# Side-chain substitutions in a minibinder against an Escherichia coli DUF559 protein

A helical methionine lay at the centre of the site modelled on the target, a DUF559 domain-containing protein from Escherichia coli. The site extended from that helix to a strand near the C-terminus. All structures and binding effects described here, however reasonable they look, were computed and not measured.

Target sequence: MRDNCKNMIRKRYEHAGLTMYEKLKGVKLIRQYPVDVAGNKYFIDGYDPVNNVAVEIDESHHKRQVKSDAIRQKRIEDYLGCKFFRCAIS

Starting 70-residue binder: NPEEKFKTAEELKKEIDRLLKEAEKEKSKEILDRIYKLFSILIDRADYDTPFQQKMKPKLVKLEIAIEDQ

Predicted structure:
């Protein structure tokens, strides 16, 4: 029960943030876009294939995941040649 | 709206702040859509995530949720 509530809240913020991006840019995002970078499997919150932009909504994590987020972002950027748009929800 | 492209960043920020207060009060999707149009102009002018943009993004996300919950 409590884990389901946390997942629903996280998904609500993620959904709302991706909707905001779509409206701001006039684009459509592919949700939970899979990438495999040398055996490291990632799911991008929302991906814009027309403009090659990875969109991430950071609503549940702060400073503790800064290093791993940077590594993940670098790997995805290098693999796709994309830009990252990050929305920090505190 | 081509006229809005000629507004200064400060004029746009003031209008966005005014519309945000109205949208929060009215829970209005139409006003939120207007905010998105103005905010997109500011984003397109900047090559970086400005302090105003950082402040506004979570407010817009919360407003989206509030409108959905109506």
């Amino acid at each position: 029960m409590r884990d389901n509530c946390k997942n629903m809240i996280r998904k609500r913020y993620e959904h709302a943030g991706l909707t905001m991006y779509e409206k701001l840019k006039g684009v459509k995002l592919i949700r939970q876009y899979p990438v495999d970078v040398a055996g490291n499997k990632y799911f991008i919150d929302g991906y814009d294939p027309v403009n090659n932009v990875a969109v991430e909504i950071d609503e549940s994590h702060h400073k503790r995941q800064v290093k791993s987020d940077a590594i993940r972002q670098k790997r995805i950027e290098d693999y796709l040649g994309c830009k990252f748009f990050r929305c920090a929800i505190s | 709206n081509p006229e809005e492209k000629f507004k200064t960043a400060e004029e746009l920020k003031k209008e966005i702040d005014r519309l945000l207060k109205e949208a929060e009060k009215e829970k209005s999707k139409e006003i939120l859509d207007r905010i998105y149009k103005l905010f997109s102009i500011l984003i397109d002018r900047a090559d970086y995530d400005t302090p105003f943009q950082q402040k506004m993004k979570p407010k817009l996300v919360k407003l989206e949720i509030a409108i959905e919950d109506q």

The binder's third helix initially rested against target Met20, Lys23 and Leu24, while its fourth ran from target Phe85 past Met20 to Arg12. At each step, a script made substitutions in the incumbent, the best design up to that point.

## 1. p.Glu30Lys + p.Ile43Asp

In the binder's third helix, Glu30 had no lasting target contact and Ile43 lay against target Leu24. As long as this pair was included, the binder was predicted to underperform the incumbent by far. No reliable complex emerged, and the starting design was retained. Placing a carboxylate beside a leucine may have been costly, although the two changes were not separated.

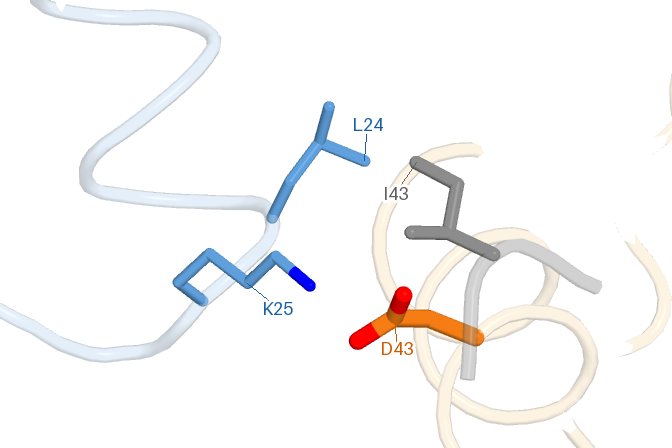
The p.Ile43Asp variant laid onto the earlier pose near target Leu24 and Lys25, with the old side chain gray, the new one orange and target residues blue. Throughout, dashed lines are the polar contacts of just the one model drawn; the text counts only contacts that most of the models share.

## 2. p.Thr50Ile + p.Lys57Phe

In the binder's fourth helix, Thr50 made no consistent contact, while Lys57 touched target Met20, Phe85 and Cys87. Relative to the incumbent, the pair seemed to strongly favor complex formation in the model, and it was carried forward. Ile50 reached target Phe85, and Phe57 nestled among target Met20, Tyr21, Leu24 and Phe85. Binder Gln53 also gained a hydrogen bond to target Lys25. An aromatic ring plausibly suited this hydrophobic pocket better than a charged chain, but this step could not divide the credit.

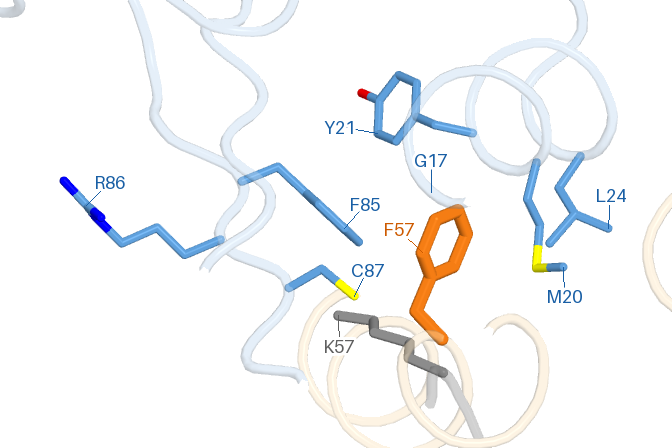
The p.Lys57Phe substitution among target Met20, Tyr21, Leu24, Phe85 and Cys87.

## 3. p.Gln54Leu + p.Lys62Arg

Binder Gln54 touched target Phe85 and hydrogen-bonded to the backbone of target Arg86, while binder Lys62 rested on target Ile89. The model suggested that the pair left affinity much lower than before, so the incumbent stood. The binder could not be placed with confidence. Leucine's side chain cannot form hydrogen bonds, which offered one possible explanation.

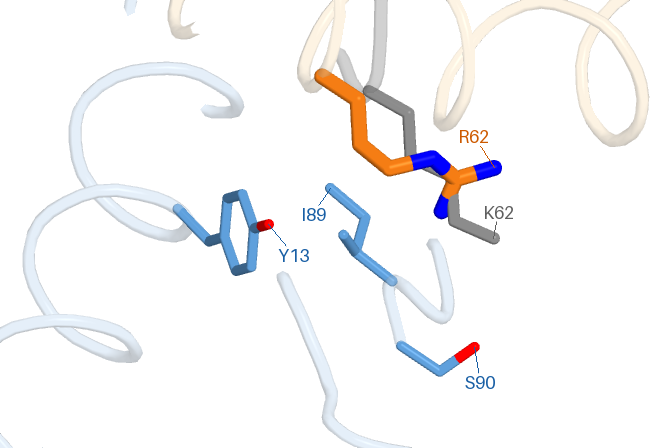
The p.Lys62Arg substitution near target Tyr13, Ile89 and Ser90.

## 4. p.Phe57Leu

Binder Phe57 occupied the pocket formed by target Met20, Tyr21, Leu24 and Phe85. With p.Phe57Leu, predicted binding weakened sharply, and phenylalanine stayed. Leucine touched the same residues and target Cys87, but binder Ile50 and Gln53 lost contact with target Phe85. Hydrophobicity alone was apparently insufficient, and the flat ring may have fitted the pocket better.

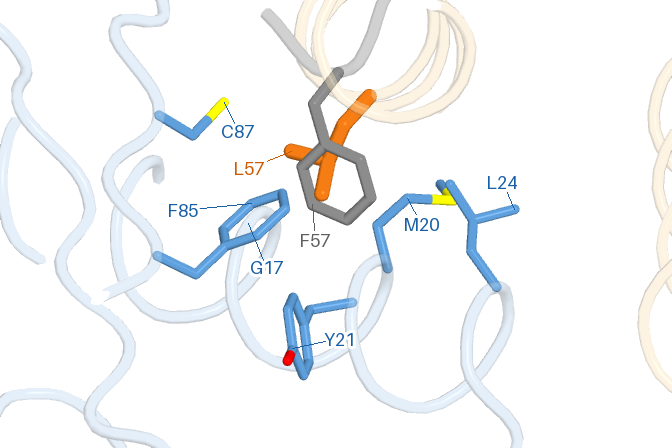
The p.Phe57Leu substitution beside target Met20, Tyr21, Leu24 and Phe85.

## 5. p.Phe57Leu + p.Glu68Ser

The same pocket substitution was combined with replacement of binder Glu68, which formed a salt bridge with target Arg12. The variant was predicted to bind much worse and was discarded. Leu57 repeated its earlier contacts, and Ser68 only grazed the arginine. Since p.Phe57Leu alone had caused a large decline, the cost of losing the salt bridge remained unclear.

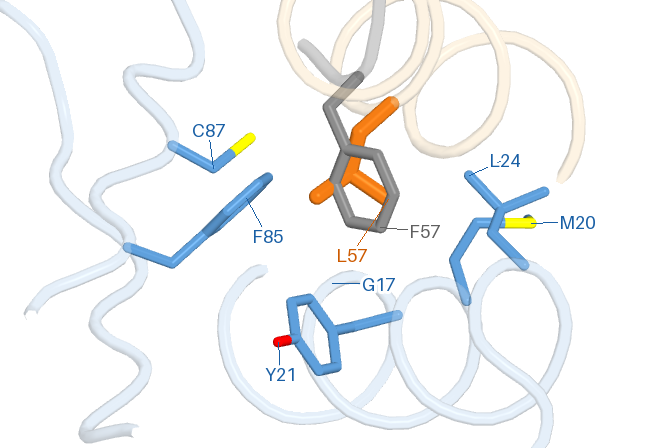
The p.Phe57Leu substitution near target Met20, Tyr21, Phe85 and Cys87.

## 6. p.Pro58Ser

Pro58, within the binder's fourth helix, touched target Cys87 and Ala88. In the computed complex, the p.Pro58Ser variant bound more favorably than the incumbent and replaced it. Serine remained against target Ala88 and added a hydrogen bond to its backbone. That bond probably helped, and removing a proline may also have eased helical strain.

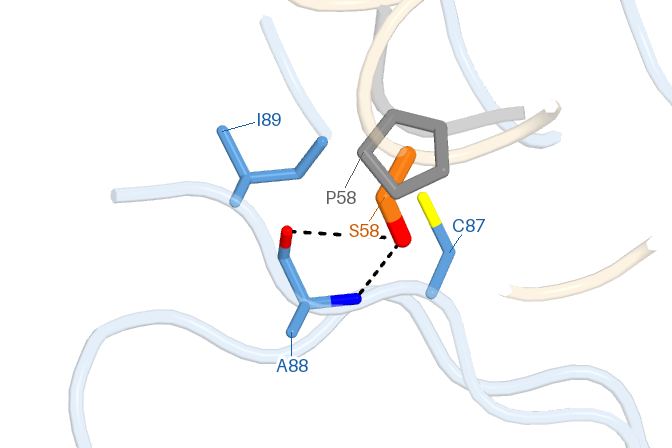
The p.Pro58Ser substitution next to target Cys87, Ala88 and Ile89.

## 7. p.Pro51Glu

Binder Pro51, early in the fourth helix, had no persistent target contact. With p.Pro51Glu included, the binder was expected to track the incumbent closely, and the change was not adopted. Glutamate likewise found no partner, consistent with a position outside the interface.

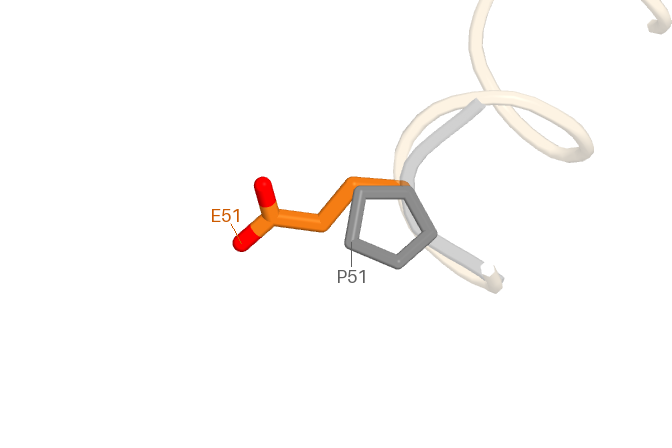
The p.Pro51Glu substitution, with no target residue close enough to be drawn.

## 8. p.Lys62Asn

Binder Lys62 lay against target Ile89. Relative to the incumbent, p.Lys62Asn seemed to leave predicted complex formation essentially unaffected, and lysine was kept. Asparagine exchanged that contact for a hydrogen bond to the backbone of target Ser90, perhaps an even trade.

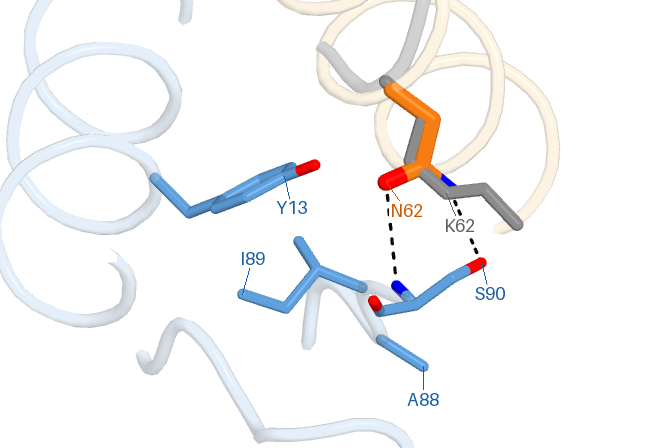
The p.Lys62Asn substitution near target Tyr13, Ile89 and Ser90.

## 9. p.Ser58Asp + p.Ile65Leu

Binder Ser58 hydrogen-bonded to target Ala88, and binder Ile65 touched target Arg12 and Tyr13. The model suggested that the pair left affinity far lower than before, and neither change was kept. Asp58 lost the bond and merely brushed the target's last residues, whereas Leu65 preserved its contacts and added target Ala16. Aspartate was thus the likelier cause, though it was not tested alone.

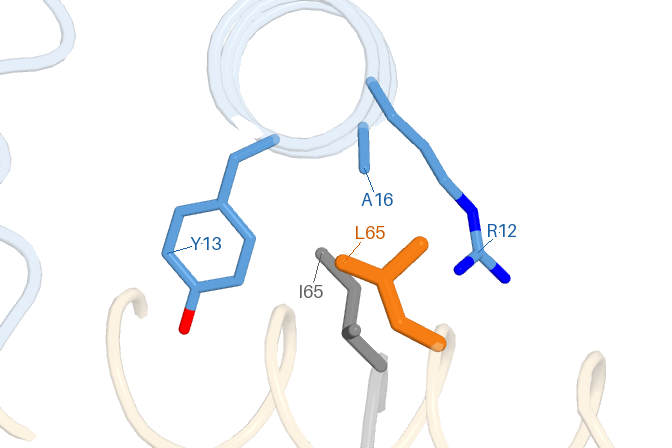
The p.Ile65Leu substitution beside target Arg12, Tyr13 and Ala16.

## 10. p.Gln54Met

Binder Gln54 contacted target Phe85 and bonded to the target Arg86 backbone. With p.Gln54Met, computed binding weakened greatly, and the incumbent remained. Methionine lay along target Phe85, Arg86 and Cys87 without the hydrogen bond, and binder Ile50 and Gln53 lost their contacts. Broader nonpolar contact apparently could not replace the amide.

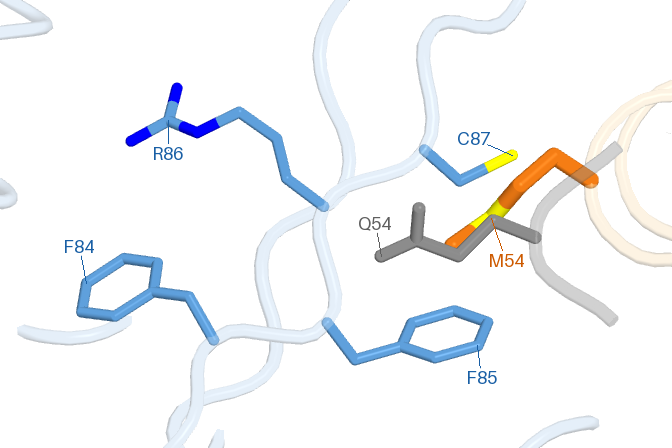
The p.Gln54Met substitution along target Phe84, Phe85, Arg86 and Cys87.

## 11. p.Ser58Tyr

Binder Ser58 sat against target Ala88, bonded to its backbone. The p.Ser58Tyr variant was predicted to bind far worse and was set aside. Tyrosine touched target Ala88 and Ile89 but made no hydrogen bond, and binder Val61 lost contact with target Gly17. Its hydroxyl was probably held too far out to serve as serine's had.

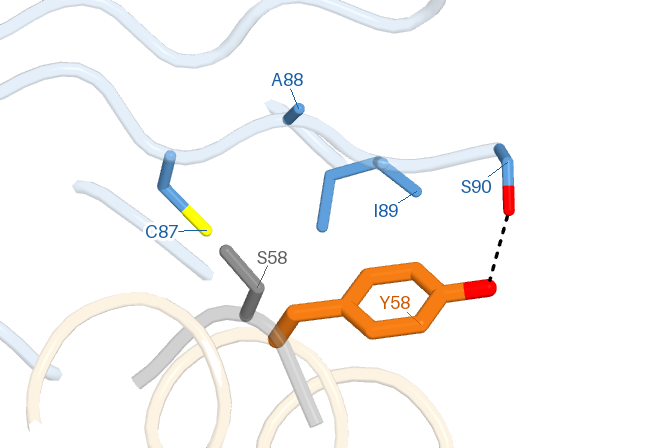
The p.Ser58Tyr substitution near target Cys87, Ala88, Ile89 and Ser90.

## 12. p.Gln54Thr

Binder Gln54, the partner of target Phe85 and Arg86, was exchanged for a shorter polar residue. In the modelled complex, this variant bound much less favorably than the incumbent, which was retained. Threonine touched only target Phe85, and binder Ile50 and Gln53 again lost that ring. Together with the methionine result, this suggested that the position needed both reach and hydrogen bonding.

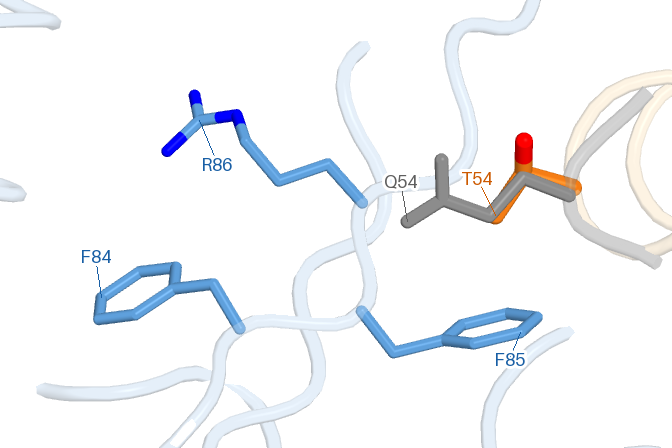
The p.Gln54Thr substitution beside target Phe84, Phe85 and Arg86.

## 13. p.Tyr36Lys

Tyr36, in the binder's third helix, rested on target Met20 and Leu24. As long as p.Tyr36Lys was included, the binder was predicted to outbind the incumbent, so the substitution was carried forward. Lysine touched only target Leu24 and formed no new polar interaction. The contacts did not explain the gain.

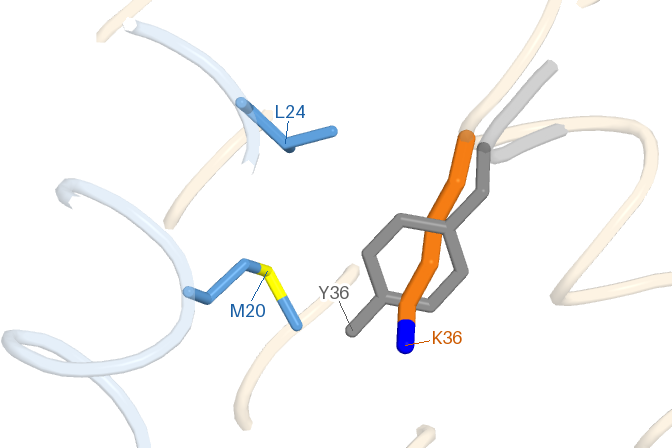
The p.Tyr36Lys substitution next to target Met20 and Leu24.

## 14. p.Phe57His + p.Leu60Asn

Binder Phe57 filled the hydrophobic pocket, and binder Leu60 touched target Met20. Relative to the incumbent, the pair seemed to leave modelled complex formation about unchanged, and it was not adopted. His57 lost target Leu24 but touched target Met20, Tyr21, Phe85 and Cys87 and hydrogen-bonded to the target Gly17 backbone. Asn60 stayed against the methionine. Histidine's tolerance, in contrast to leucine's, supported a preference for a flat ring, although the second substitution complicated the comparison.

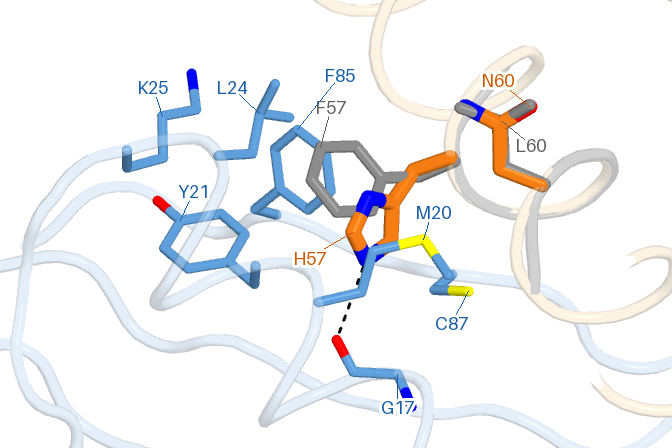
The p.Phe57His + p.Leu60Asn substitutions around target Gly17, Met20, Tyr21 and Phe85.

## 15. p.Gln53Arg + p.Lys62Arg

Binder Gln53 hydrogen-bonded to target Lys25 and touched target Phe85, while binder Lys62 contacted target Ile89. The model suggested that the pair left affinity far below its previous level, and the incumbent stood. Arg53 kept only the phenylalanine contact, and Arg62 scarcely reached target Tyr13 and Ser90. Repulsion between Arg53 and target Lys25 was plausible, but Arg62 had also appeared in the unfavorable step 3, so neither could be singled out.

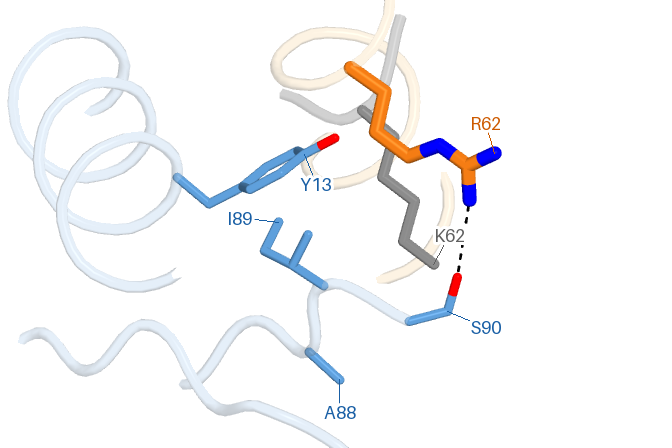
The p.Lys62Arg substitution near target Tyr13, Ala88, Ile89 and Ser90.

## 16. p.Glu68Trp

Binder Glu68 formed a salt bridge with target Arg12. With p.Glu68Trp, predicted binding held steady, and glutamate was retained. Tryptophan made only marginal contact with the arginine, while binder Ile65 gained target Ala16. This peripheral salt bridge appeared dispensable.

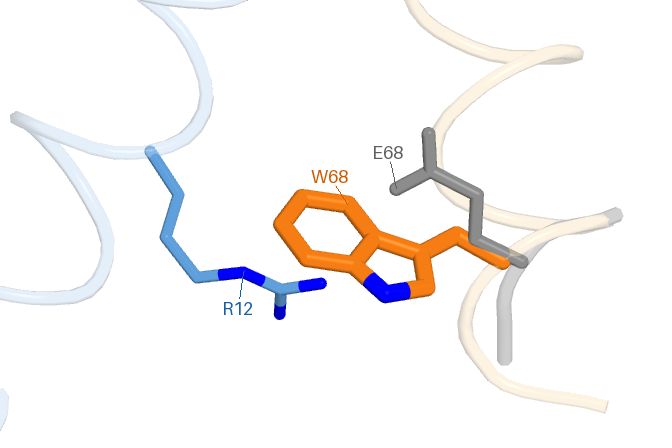
The p.Glu68Trp substitution beside target Arg12.

## 17. p.Gln53Leu + p.Leu60Met

Binder Gln53 contacted target Lys25 and Phe85, and binder Leu60 lay on target Met20. The variant was predicted to bind better and became the incumbent. Leu53 gave up the hydrogen bond but stayed on the phenylalanine, and Met60 kept the methionine contact. Binder Lys36 also reached target Met20, and binder Ser40 bonded to the target Leu24 backbone. Better nonpolar fit may have helped, though neither substitution was isolated.

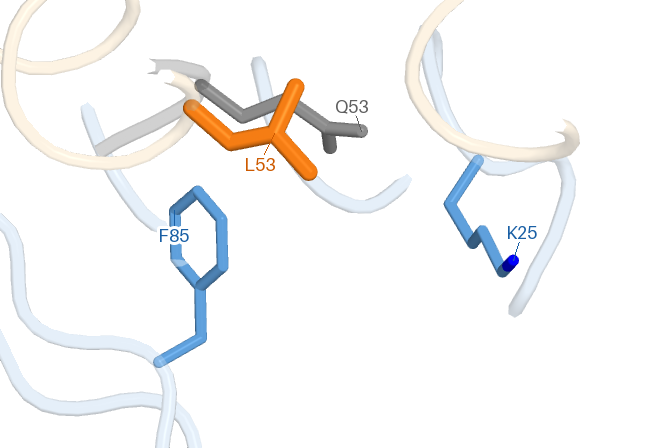
The p.Gln53Leu substitution near target Lys25 and Phe85.

## 18. p.Gln54Phe + p.Glu68Phe

Binder Gln54 touched target Phe85 and Arg86, bonding to the latter's backbone, and binder Glu68 paired with target Arg12. In the computed complex, the variant bound far less favorably than the incumbent and was discarded. The binder adopted a different pose, with Phe54 in the pocket around target Met20 and Tyr21, and Phe68 against target Arg2, Cys5, Lys6 and Ile9. Losing the glutamine's bond may have contributed, as in earlier replacements.

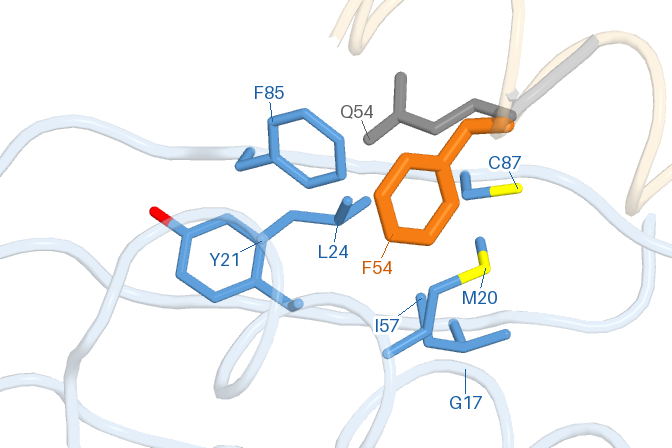
The p.Gln54Phe substitution, with the old binder laid onto the new pose, near target Met20, Tyr21, Phe85 and Cys87.

## The final design and the target's preferences

The best design came from step 17 and carried p.Tyr36Lys + p.Thr50Ile + p.Gln53Leu + p.Lys57Phe + p.Pro58Ser + p.Leu60Met. It was predicted to bind far better than the starting design, with a confidently modelled interface.

Final binder sequence: NPEEKFKTAEELKKEIDRLLKEAEKEKSKEILDRIKKLFSILIDRADYDIPFLQKMFSKMVKLEIAIEDQ

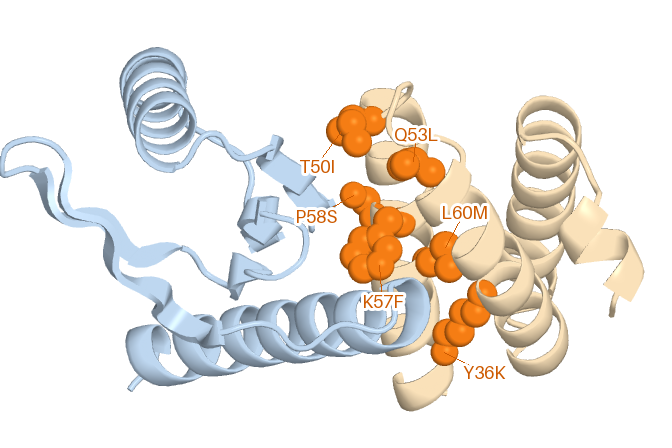
The whole final complex, with the target pale blue, the binder pale orange and side chains that differ from the start as orange spheres.

The predictions favored an aromatic ring at binder position 57, seated among target Met20, Tyr21, Leu24 and Phe85. Beside it, they favored two hydrogen bonds to the target backbone, from glutamine at binder position 54 to Arg86 and from serine at 58 to Ala88. Binder Leu53 and Met60, favored as a pair, joined Ile43, Val61 and Ile65 in nonpolar contacts around this core, and lysine was preferred to tyrosine at 36. Binder Asp44, Asp47 and Asp69 formed salt bridges with target Lys25, Lys83 and Arg12, respectively, but were never varied. Binder positions 51, 62 and 68 each tolerated at least one replacement.

The predictions argued against leucine at binder position 57, tyrosine at 58 and every tested replacement of Gln54. Aspartate at 43 or 58 and arginine at 53 or 62 also looked unfavorable, though only in paired substitutions.